# Minibinder variants against a Pedobacter PsbP C-terminal domain-containing protein

The target was a PsbP C-terminal domain-containing protein from Pedobacter.

Target sequence: MLVSVSLNLKAQTSWYRVKLGDSISVAFPKMPGKGAGRSYGCKDSTGVVFAASVSEIAKAINFDIATFDSVVVEQDFAKDFLEGFKPSMPNYNFGPVSISDLTGKVSYQIEGKSELDKSKVYFIAIFIDGTAYSFTCVLPDGKSVMTKNLFFKSIRIGKS

Starting binder sequence: MSKPSKYRQLAKLFAEEGEKMTFEELQSLYQQLETLGAHTAEAKEHMKQVHHLAYGPDVEYPSAAFDELLRGIDELLAKVGARMKKVKPGGQ

Structure prediction before any mutation:
């Protein structure tokens, strides 16, 4: 147990930390490629996909930050978020959206499973000052959840 | 189980009740459609990157469901906006 935990901590120190905004970052197990806009992603040697992106969602829906902060905690707003998300992976069955607090910020969690290849998608959105920071792992069938858990645990909020 | 999508719920509401809706009710409907459209568009962009990474650049991202939903939302926004202008003098 202690040796296993120690080895995992050392492996994660070789990860590549990417700053997504002034107050938020995440670490990738491989050097991430940069996609369109403010998106980043990689696939590790076992086939697990990791991605992160940034979206100024309050601006997109013409809300000031105070209005956005008041609605993002509401289950109906989260359900609308999930409805917009579902077409993104049409071969996946998604569970309900969960609303939680991640270091004082509202977060949404969505999970889905592919009917075609049994892969799982894990998605977290974190809302900071009207911006959505989205994090996704795609886990092939039968793969360990360890790296997926480390990726989401590496999300750091509050430092520039 | 066979619960209609949020888009279909809003489209049905407007089709059945739109002529009776107050300006404030139309405003609320308009904002709900804008919100759904923004969520759909942002999810499309994020998951396009995820798909590219998972399956490679040579596998086409299946965007048809996104594009159809976004087109429907844009059309309904236009109809709701036109109705709002008729209900409130000065147009909003």
């Amino acid at each position: 147990m202690l040796v296993s935990v120690s080895l995992n901590l050392k492996a994660q120190t070789s990860w590549y930390r990417v700053k997504l905004g002034d107050s938020i970052s995440v670490a990738f197990p491989k050097m991430p490629g940069k996609g369109a806009g403010r998106s980043y992603g990689c696939k590790d040697s076992t086939g697990v996909v990791f991605a992160a992106s940034v979206s100024e969602i309050a601006k997109a829906i013409n809300f000031d930050i105070a209005t956005f902060d008041s609605v993002v905690v509401e289950q109906d707003f989260a359900k609308d978020f999930l409805e917009g998300f579902k077409p993104s992976m049409p071969n996946y069955n998604f569970g309900p959206v969960s609303i939680s607090d991640l270091t004082g910020k509202v977060s949404y969690q969505i999970e889905g499973k592919s009917e075609l290849d049994k892969s799982k998608v894990y998605f977290i959105a974190i809302f900071i000052d009207g911006t959505a920071y989205s994090f996704t792992c795609v886990l092939p069938d039968g793969k360990s959840v360890m790296t997926k858990n480390l990726f989401f645990k590496s999300i750091r909020i509050g430092k520039s | 189980m066979s619960k209609p999508s949020k888009y279909r719920q809003l489209a049905k509401l407007f089709a059945e009740e739109g002529e009776k809706m107050t300006f404030e009710e139309l405003q609320s409907l308009y904002q709900q459609l804008e919100t759904l459209g923004a969520h759909t568009a942002e999810a499309k962009e994020h998951m396009k990157q995820v798909h590219h990474l998972a399956y490679g650049p040579d596998v086409e991202y299946p965007s048809a469901a996104f594009d159809e939903l976004l087109r429907g939302i844009d059309e309904l926004l236009a109809k709701v906006g036109a109705r709002m202008k008729k209900v409130k003098p000065g147009g909003q």

Every structure and every effect on binding described here was computed, and none was measured.

## Helix 2 and the target's Ile57–Phe63 region

The first variant carried S28D, in helix 2 of the binder, where Ser28 made no lasting contact with the target. Compared with the starting design, the mutation was predicted to be harmless, though no improvement. Asp28 also stayed clear of the target, which probably explains why the added charge mattered so little. Farther along the helix, binder Gln49 came to rest against target Ser39. The starting design remained the template, the sequence on which the next mutation was made.

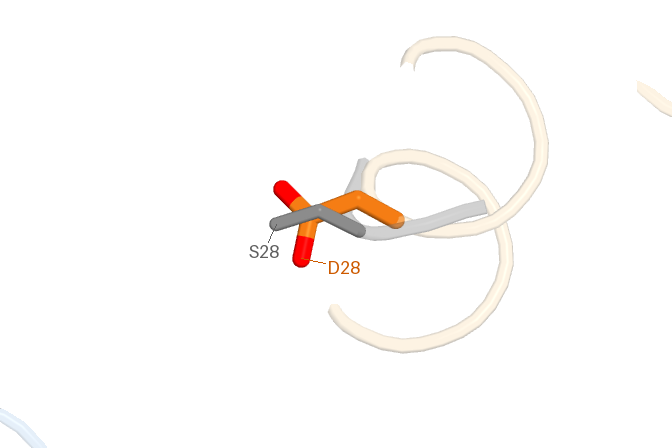
S28D, with no target residue near enough to draw; in the close-ups, the old side chain is gray, the new one orange and target residues blue. Dashes in these pictures mark polar contacts in a single prediction; some don't hold up in repeat predictions, and the text doesn't count them.

Q31H replaced a glutamine that lay against target Phe63 and hydrogen-bonded to the backbone of target Ile61. This too was predicted to be harmless, and it was not kept. His31 held on to Phe63 but gave up the hydrogen bond, suggesting that the bond contributed little in this pose.

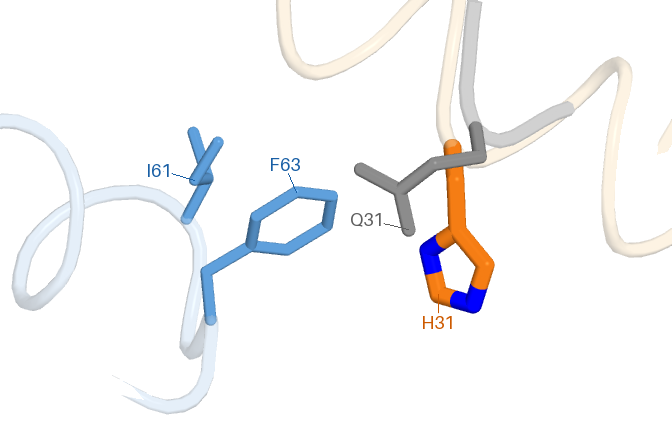
Q31H beside target Ile61 and Phe63.

Binder Ala38 only grazed target Ala60 and Ile61, and A38V enlarged it. The prediction was neutral, so alanine stayed. Valine did settle against target Ile57, Ala60 and Ile61. Evidently there was room for a branched hydrophobic group, but filling it brought no computed benefit.

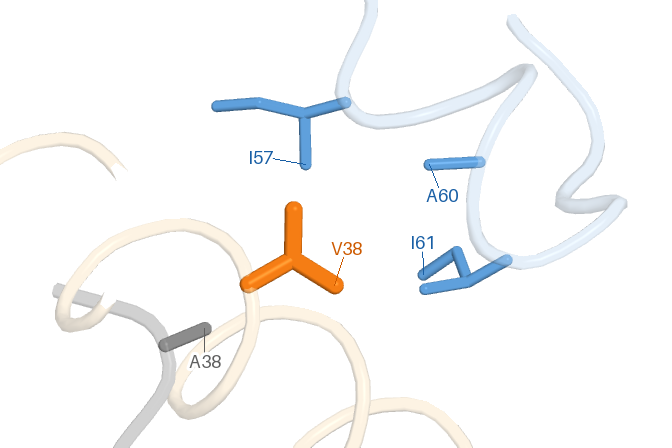
A38V with target Ile57, Ala60 and Ile61.

## Helix 2 along the target's sheet and helices

M47R put a charged side chain in place of a methionine that nestled against target Phe85, Ser88 and Met89. It was predicted to be harmful and was dropped. The variant could not be placed on the target with confidence, so there were no arginine contacts to interpret. Most likely this largely nonpolar patch suited a flexible, greasy methionine and offered nothing to compensate for stripping water from a guanidinium group.

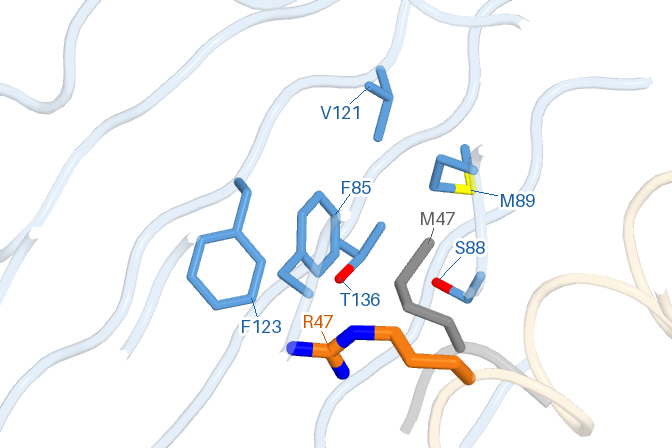
M47R among target Phe85, Ser88, Met89, Val121, Phe123 and Thr136.

L29V shortened a helix 2 leucine that had no regular partner on the target. The change was predicted to be helpful, and this variant became the template. Val29 did not engage the target either, but contacts shifted elsewhere. Binder Glu42 gained a hydrogen bond to target Ser134, binder His46 reached target Phe135, and binder Gln49 met target Ser39. Meanwhile binder Lys6 and Leu36 left target Glu83, and binder His39 left target Asp80. The smaller residue may have altered how the binder's helices sat, although nothing at position 29 itself explained the gain.

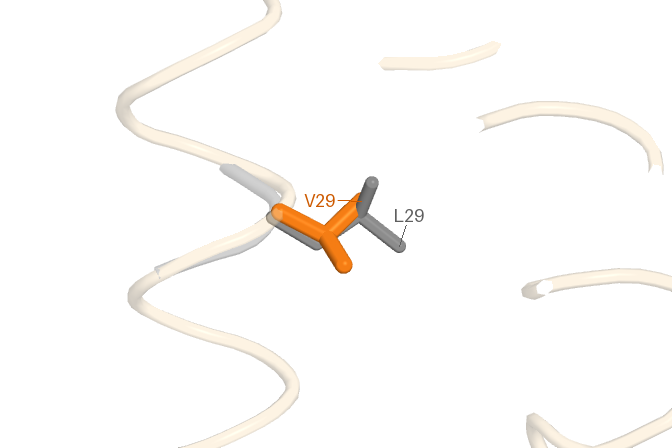
L29V, with the old binder superimposed on the new pose and no target residue within drawing range.

Binder Val50 rested on Thr136 in the target's sheet, and V50L gave it one more carbon. Modest as it looked, the mutation was predicted to be very harmful, and the template kept valine. No reliable pose emerged. Leucine reaches farther from the backbone than valine, so a plausible reading is that the helix lay too close to the sheet to accommodate it.

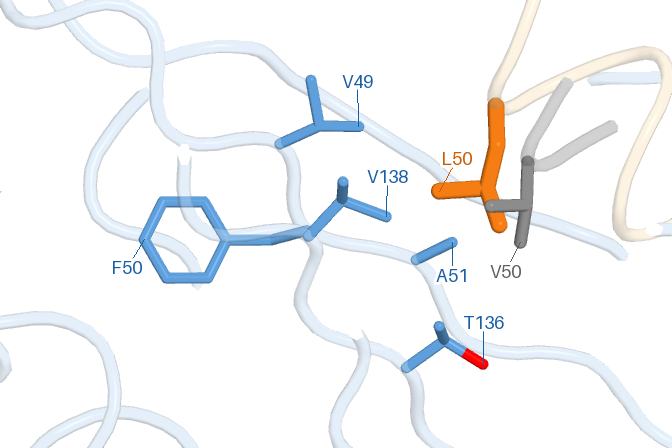
V50L near target Val49, Phe50, Ala51, Thr136 and Val138.

One turn away, H46S exchanged histidine for serine. His46 lay among target Ala51, Ala52, Ser53, Phe123, Ser134, Phe135 and Thr136, and hydrogen-bonded to Ser53 and Thr136. Serine was predicted to be severely harmful and was rejected. Again the complex had no trustworthy arrangement. An imidazole offers a flat face for packing together with nitrogens for hydrogen bonding, which suits a surface of mixed hydroxyl and nonpolar groups. Serine was presumably too short to do either job here.

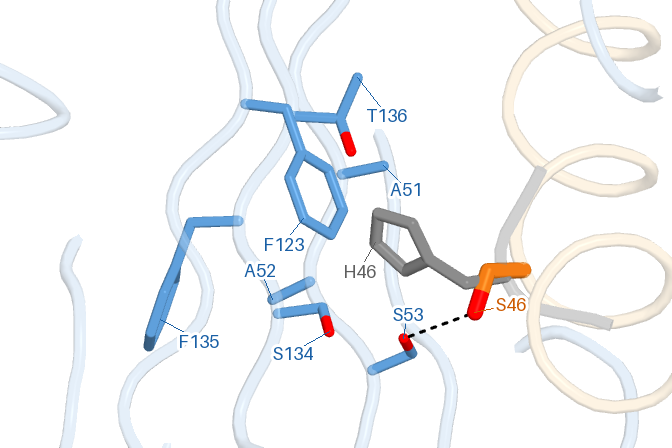
H46S with target Ala51, Ala52, Ser53, Phe123, Ser134, Phe135 and Thr136.

## Polar side chains on helix 2

Q31H was then tried on the L29V template, in which Gln31 touched target Phe63 but no longer bonded to Ile61. This time it was predicted to be harmful, and glutamine was retained. His31 still lay against Phe63, while distant binder Gln49 lost a hydrogen bond to the backbone of target Tyr40. The local contacts did not account for the penalty. Taken with the earlier result, this suggested that tolerance for histidine depended on the surrounding sequence and pose.

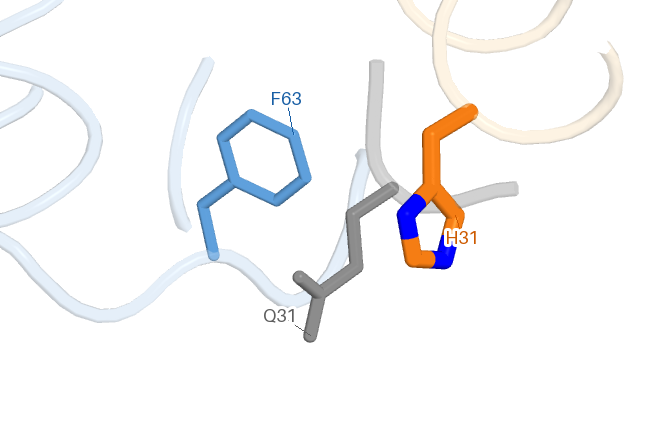
Q31H next to target Phe63.

Its neighbor Gln32 merely brushed target Phe77, and Q32Y placed an aromatic ring there. The mutation was predicted to be very helpful, making L29V+Q32Y the template. Tyr32 packed against Phe77 and hydrogen-bonded to target Asp80. Binder His39 also picked up target Phe68, and binder Leu69 reached target Gly84. Tyrosine probably fitted because this target helix presents an aromatic ring and a carboxylate a turn apart, and a phenol can engage both.

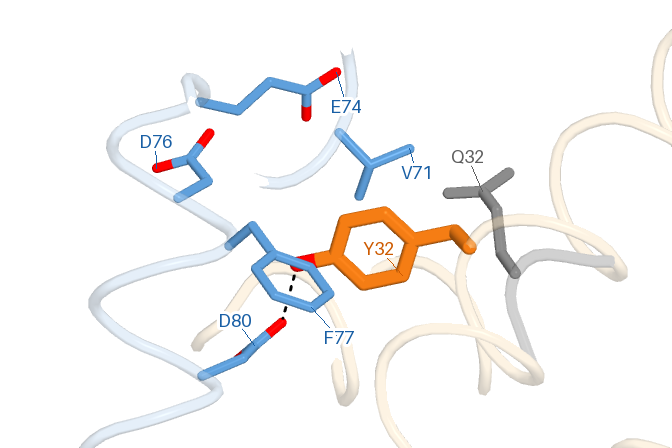
Q32Y with target Val71, Glu74, Asp76, Phe77 and Asp80.

Q49M removed the amide through which binder Gln49 hydrogen-bonded to target Ser39 and the backbone of target Tyr40. Methionine was predicted to be harmless but offered no advantage, and it was not carried forward. It lay against the same residues without bonding to them, so nonpolar packing seemed a roughly even trade for the hydrogen bonds.

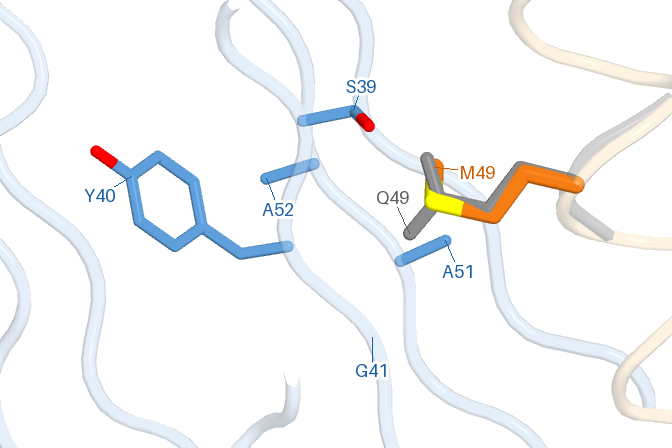
Q49M alongside target Ser39, Tyr40, Gly41, Ala51 and Ala52.

## The N-terminal loop and the start of helix 2

S28D was revisited on the L29V+Q32Y template, with Ser28 still free of stable target contacts. Once more the prediction was neutral, and the template stood. Aspartate found no partner, consistent with a position outside the binding surface.

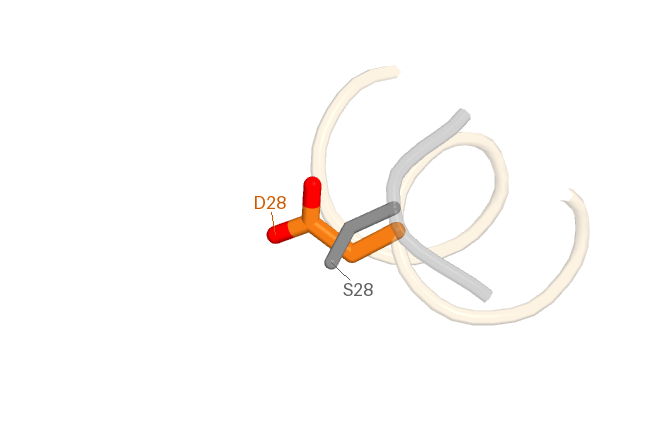
S28D, with no target residue close enough to appear.

In the binder's N-terminal loop, K3F swapped a lysine with no persistent target contact for phenylalanine. It was predicted to be harmless, without earning a place in the template. Phe3 did not settle on the target, and a hydrophobic ring has little to offer unless a complementary surface lies within reach.

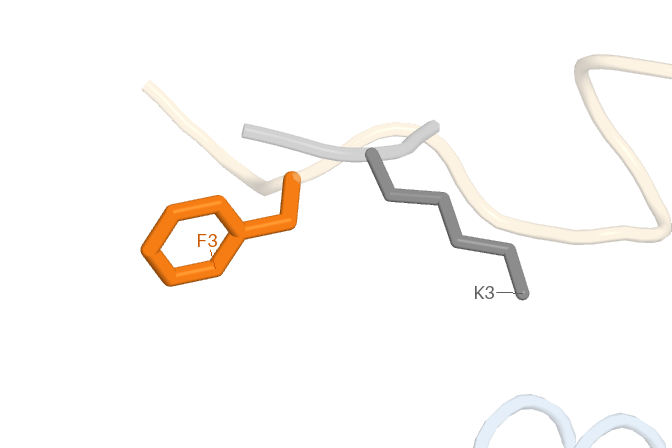
K3F, with the old binder overlaid on the new pose and no target residue near enough to show.

Y32E substituted a carboxylate for the tyrosine that lay on target Phe77 and bonded to target Asp80. The result was predicted to be strongly harmful, so tyrosine stayed. Glu32 made no sustained contact, and other pairings came apart: binder Thr35 with target Val71, binder His39 with target Phe68, and binder Pro62 with target Pro90. Losing the ring probably cost the packing, and repulsion from the target's nearby Glu74, Asp76 and Asp80 may have added to the damage.

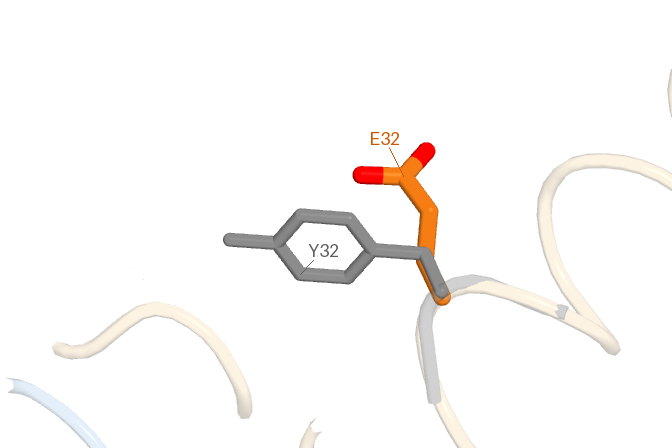
Y32E, with the old binder laid over the new pose and no target residue in drawing range.

F23H made a more polar ring of a helix 2 phenylalanine that did not regularly touch the target. The predicted effect was negligible, and the mutation was set aside. His23 likewise stayed out of the interface, which was probably why the exchange made no difference to computed binding.

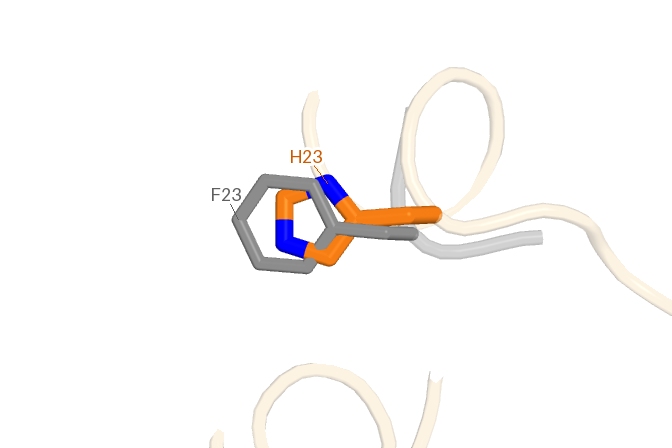
F23H, with no target residue nearby to draw.

## Around the target's Asp76–Gly84 helix

Lys6, in binder helix 1, formed a salt bridge with target Glu74 and leaned on target Asp76; K6R preserved its charge. Arginine was predicted to be harmless, but no better, and lysine remained. Arg6 kept the Asp76 contact and made a backbone hydrogen bond with target Asp80, though the salt bridge was absent. Elsewhere, binder Leu53 gained a backbone hydrogen bond with target Lys43. Either basic residue appeared acceptable beside this acidic patch.

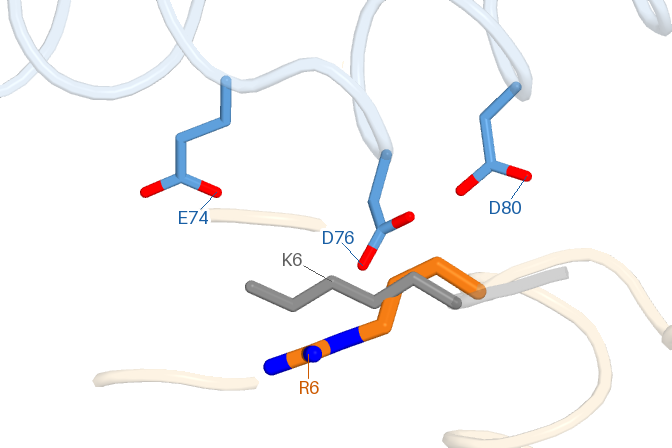
K6R facing target Glu74, Asp76 and Asp80.

L69F enlarged a leucine in binder helix 3 that touched target Gly84. This mutation was predicted to be helpful, and the template became L29V+Q32Y+L69F. Phe69 covered both Gly84 and target Glu83. Glycine leaves a flat, exposed stretch on a helix, which a ring probably covered better than a branched chain.

The neighboring contacts adjusted as well. Binder Tyr32 added a hydrogen bond to the backbone of target Phe77, and binder Leu36 met target Phe81. Binder His39 traded target Phe68 and Phe77 for Tyr108, while binder Glu42 lost a hydrogen bond to target Ser53. Some of the gain may have come from this resettling.

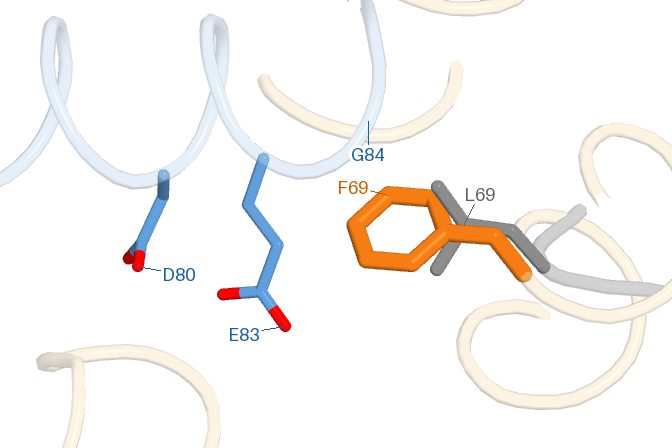
L69F with target Asp80, Glu83 and Gly84.

K3F was tested again on this template, where Lys3 still had no consistent partner. It was predicted to be harmless, as before, and was left out. Phe3 again failed to engage the target, suggesting that the new pose had brought no useful surface within its reach.

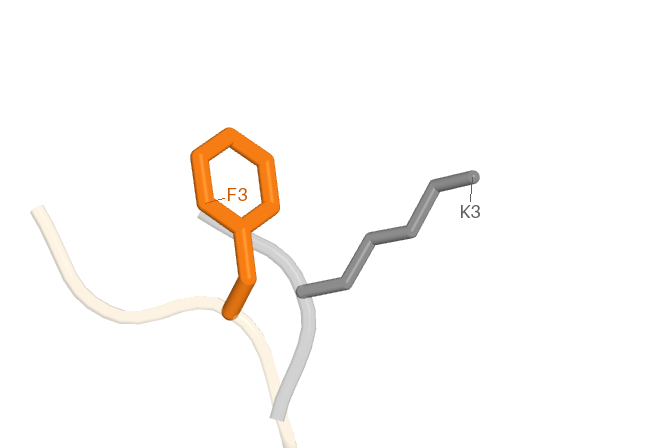
K3F, with no target residue close enough to be included.

Y32N introduced a short, neutral amide. By now Tyr32 packed against target Phe77 and Asp80 and hydrogen-bonded to Asp80 and to the backbone of target Asp76 and Phe77. Asparagine was predicted to be very harmful and was not adopted. It only skimmed Asp80. Binder Ser5 lost its hydrogen bond to that aspartate, and binder Lys6 moved toward it, abandoning target Glu74 and Asp76. New contacts of binder His39 with target Phe77 and binder Ala43 with target Phe85 did not compensate. Since glutamine, glutamate and asparagine all fared much worse than tyrosine, the shared deficit was probably the ring's bulk and reach, rather than charge alone.

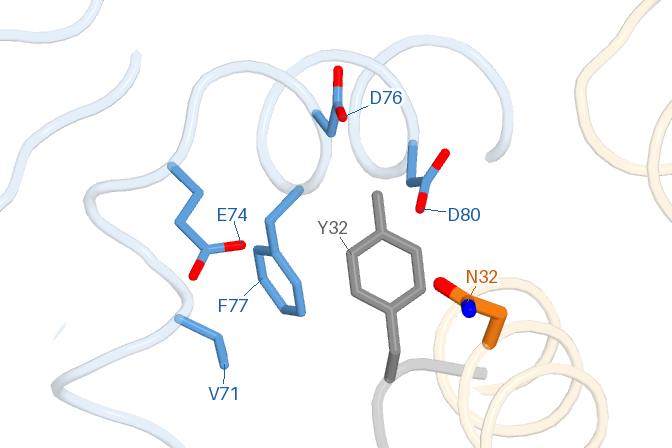
Y32N with target Val71, Glu74, Asp76, Phe77 and Asp80.

## The whole interface

The best design was L29V+Q32Y+L69F. It was predicted to bind far better than the starting design, and its interface was modelled with confidence.

Final binder sequence: MSKPSKYRQLAKLFAEEGEKMTFEELQSVYQYLETLGAHTAEAKEHMKQVHHLAYGPDVEYPSAAFDEFLRGIDELLAKVGARMKKVKPGGQ

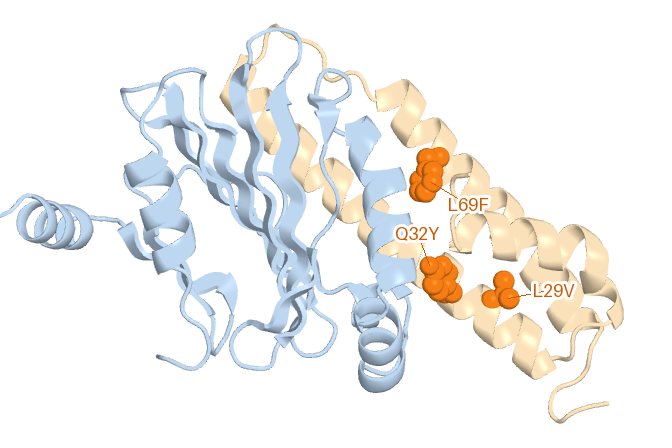
The final complex, with the target pale blue, the binder pale orange and the side chains that differ from the start as orange spheres.

The predictions favored a binder that laid helix 2 across both the target's sheet and its helices. On the sheet side, they favored histidine at binder position 46 for packing and for hydrogen bonds to target Ser53 and Thr136, a compact valine at 50, and an uncharged methionine at 47 against target Phe85, Ser88 and Met89. On the helical side, they favored tyrosine at binder position 32, spanning target Phe77 and Asp80, and phenylalanine at 69 over target Glu83 and Gly84. Valine at binder position 29 was preferred to leucine, apparently indirectly, and lysine or arginine served equally at 6 beside the target's acidic residues.

The changes to avoid, by the same predictions, were shrinking binder His46, lengthening Val50, charging position 47, and replacing Tyr32 with a smaller polar or acidic residue. Histidine at 31 was neutral at best. The substitutions tried at binder positions 3, 23 and 28, away from the target, and at 38 and 49, in contact with it, were tolerated but brought no predicted gain.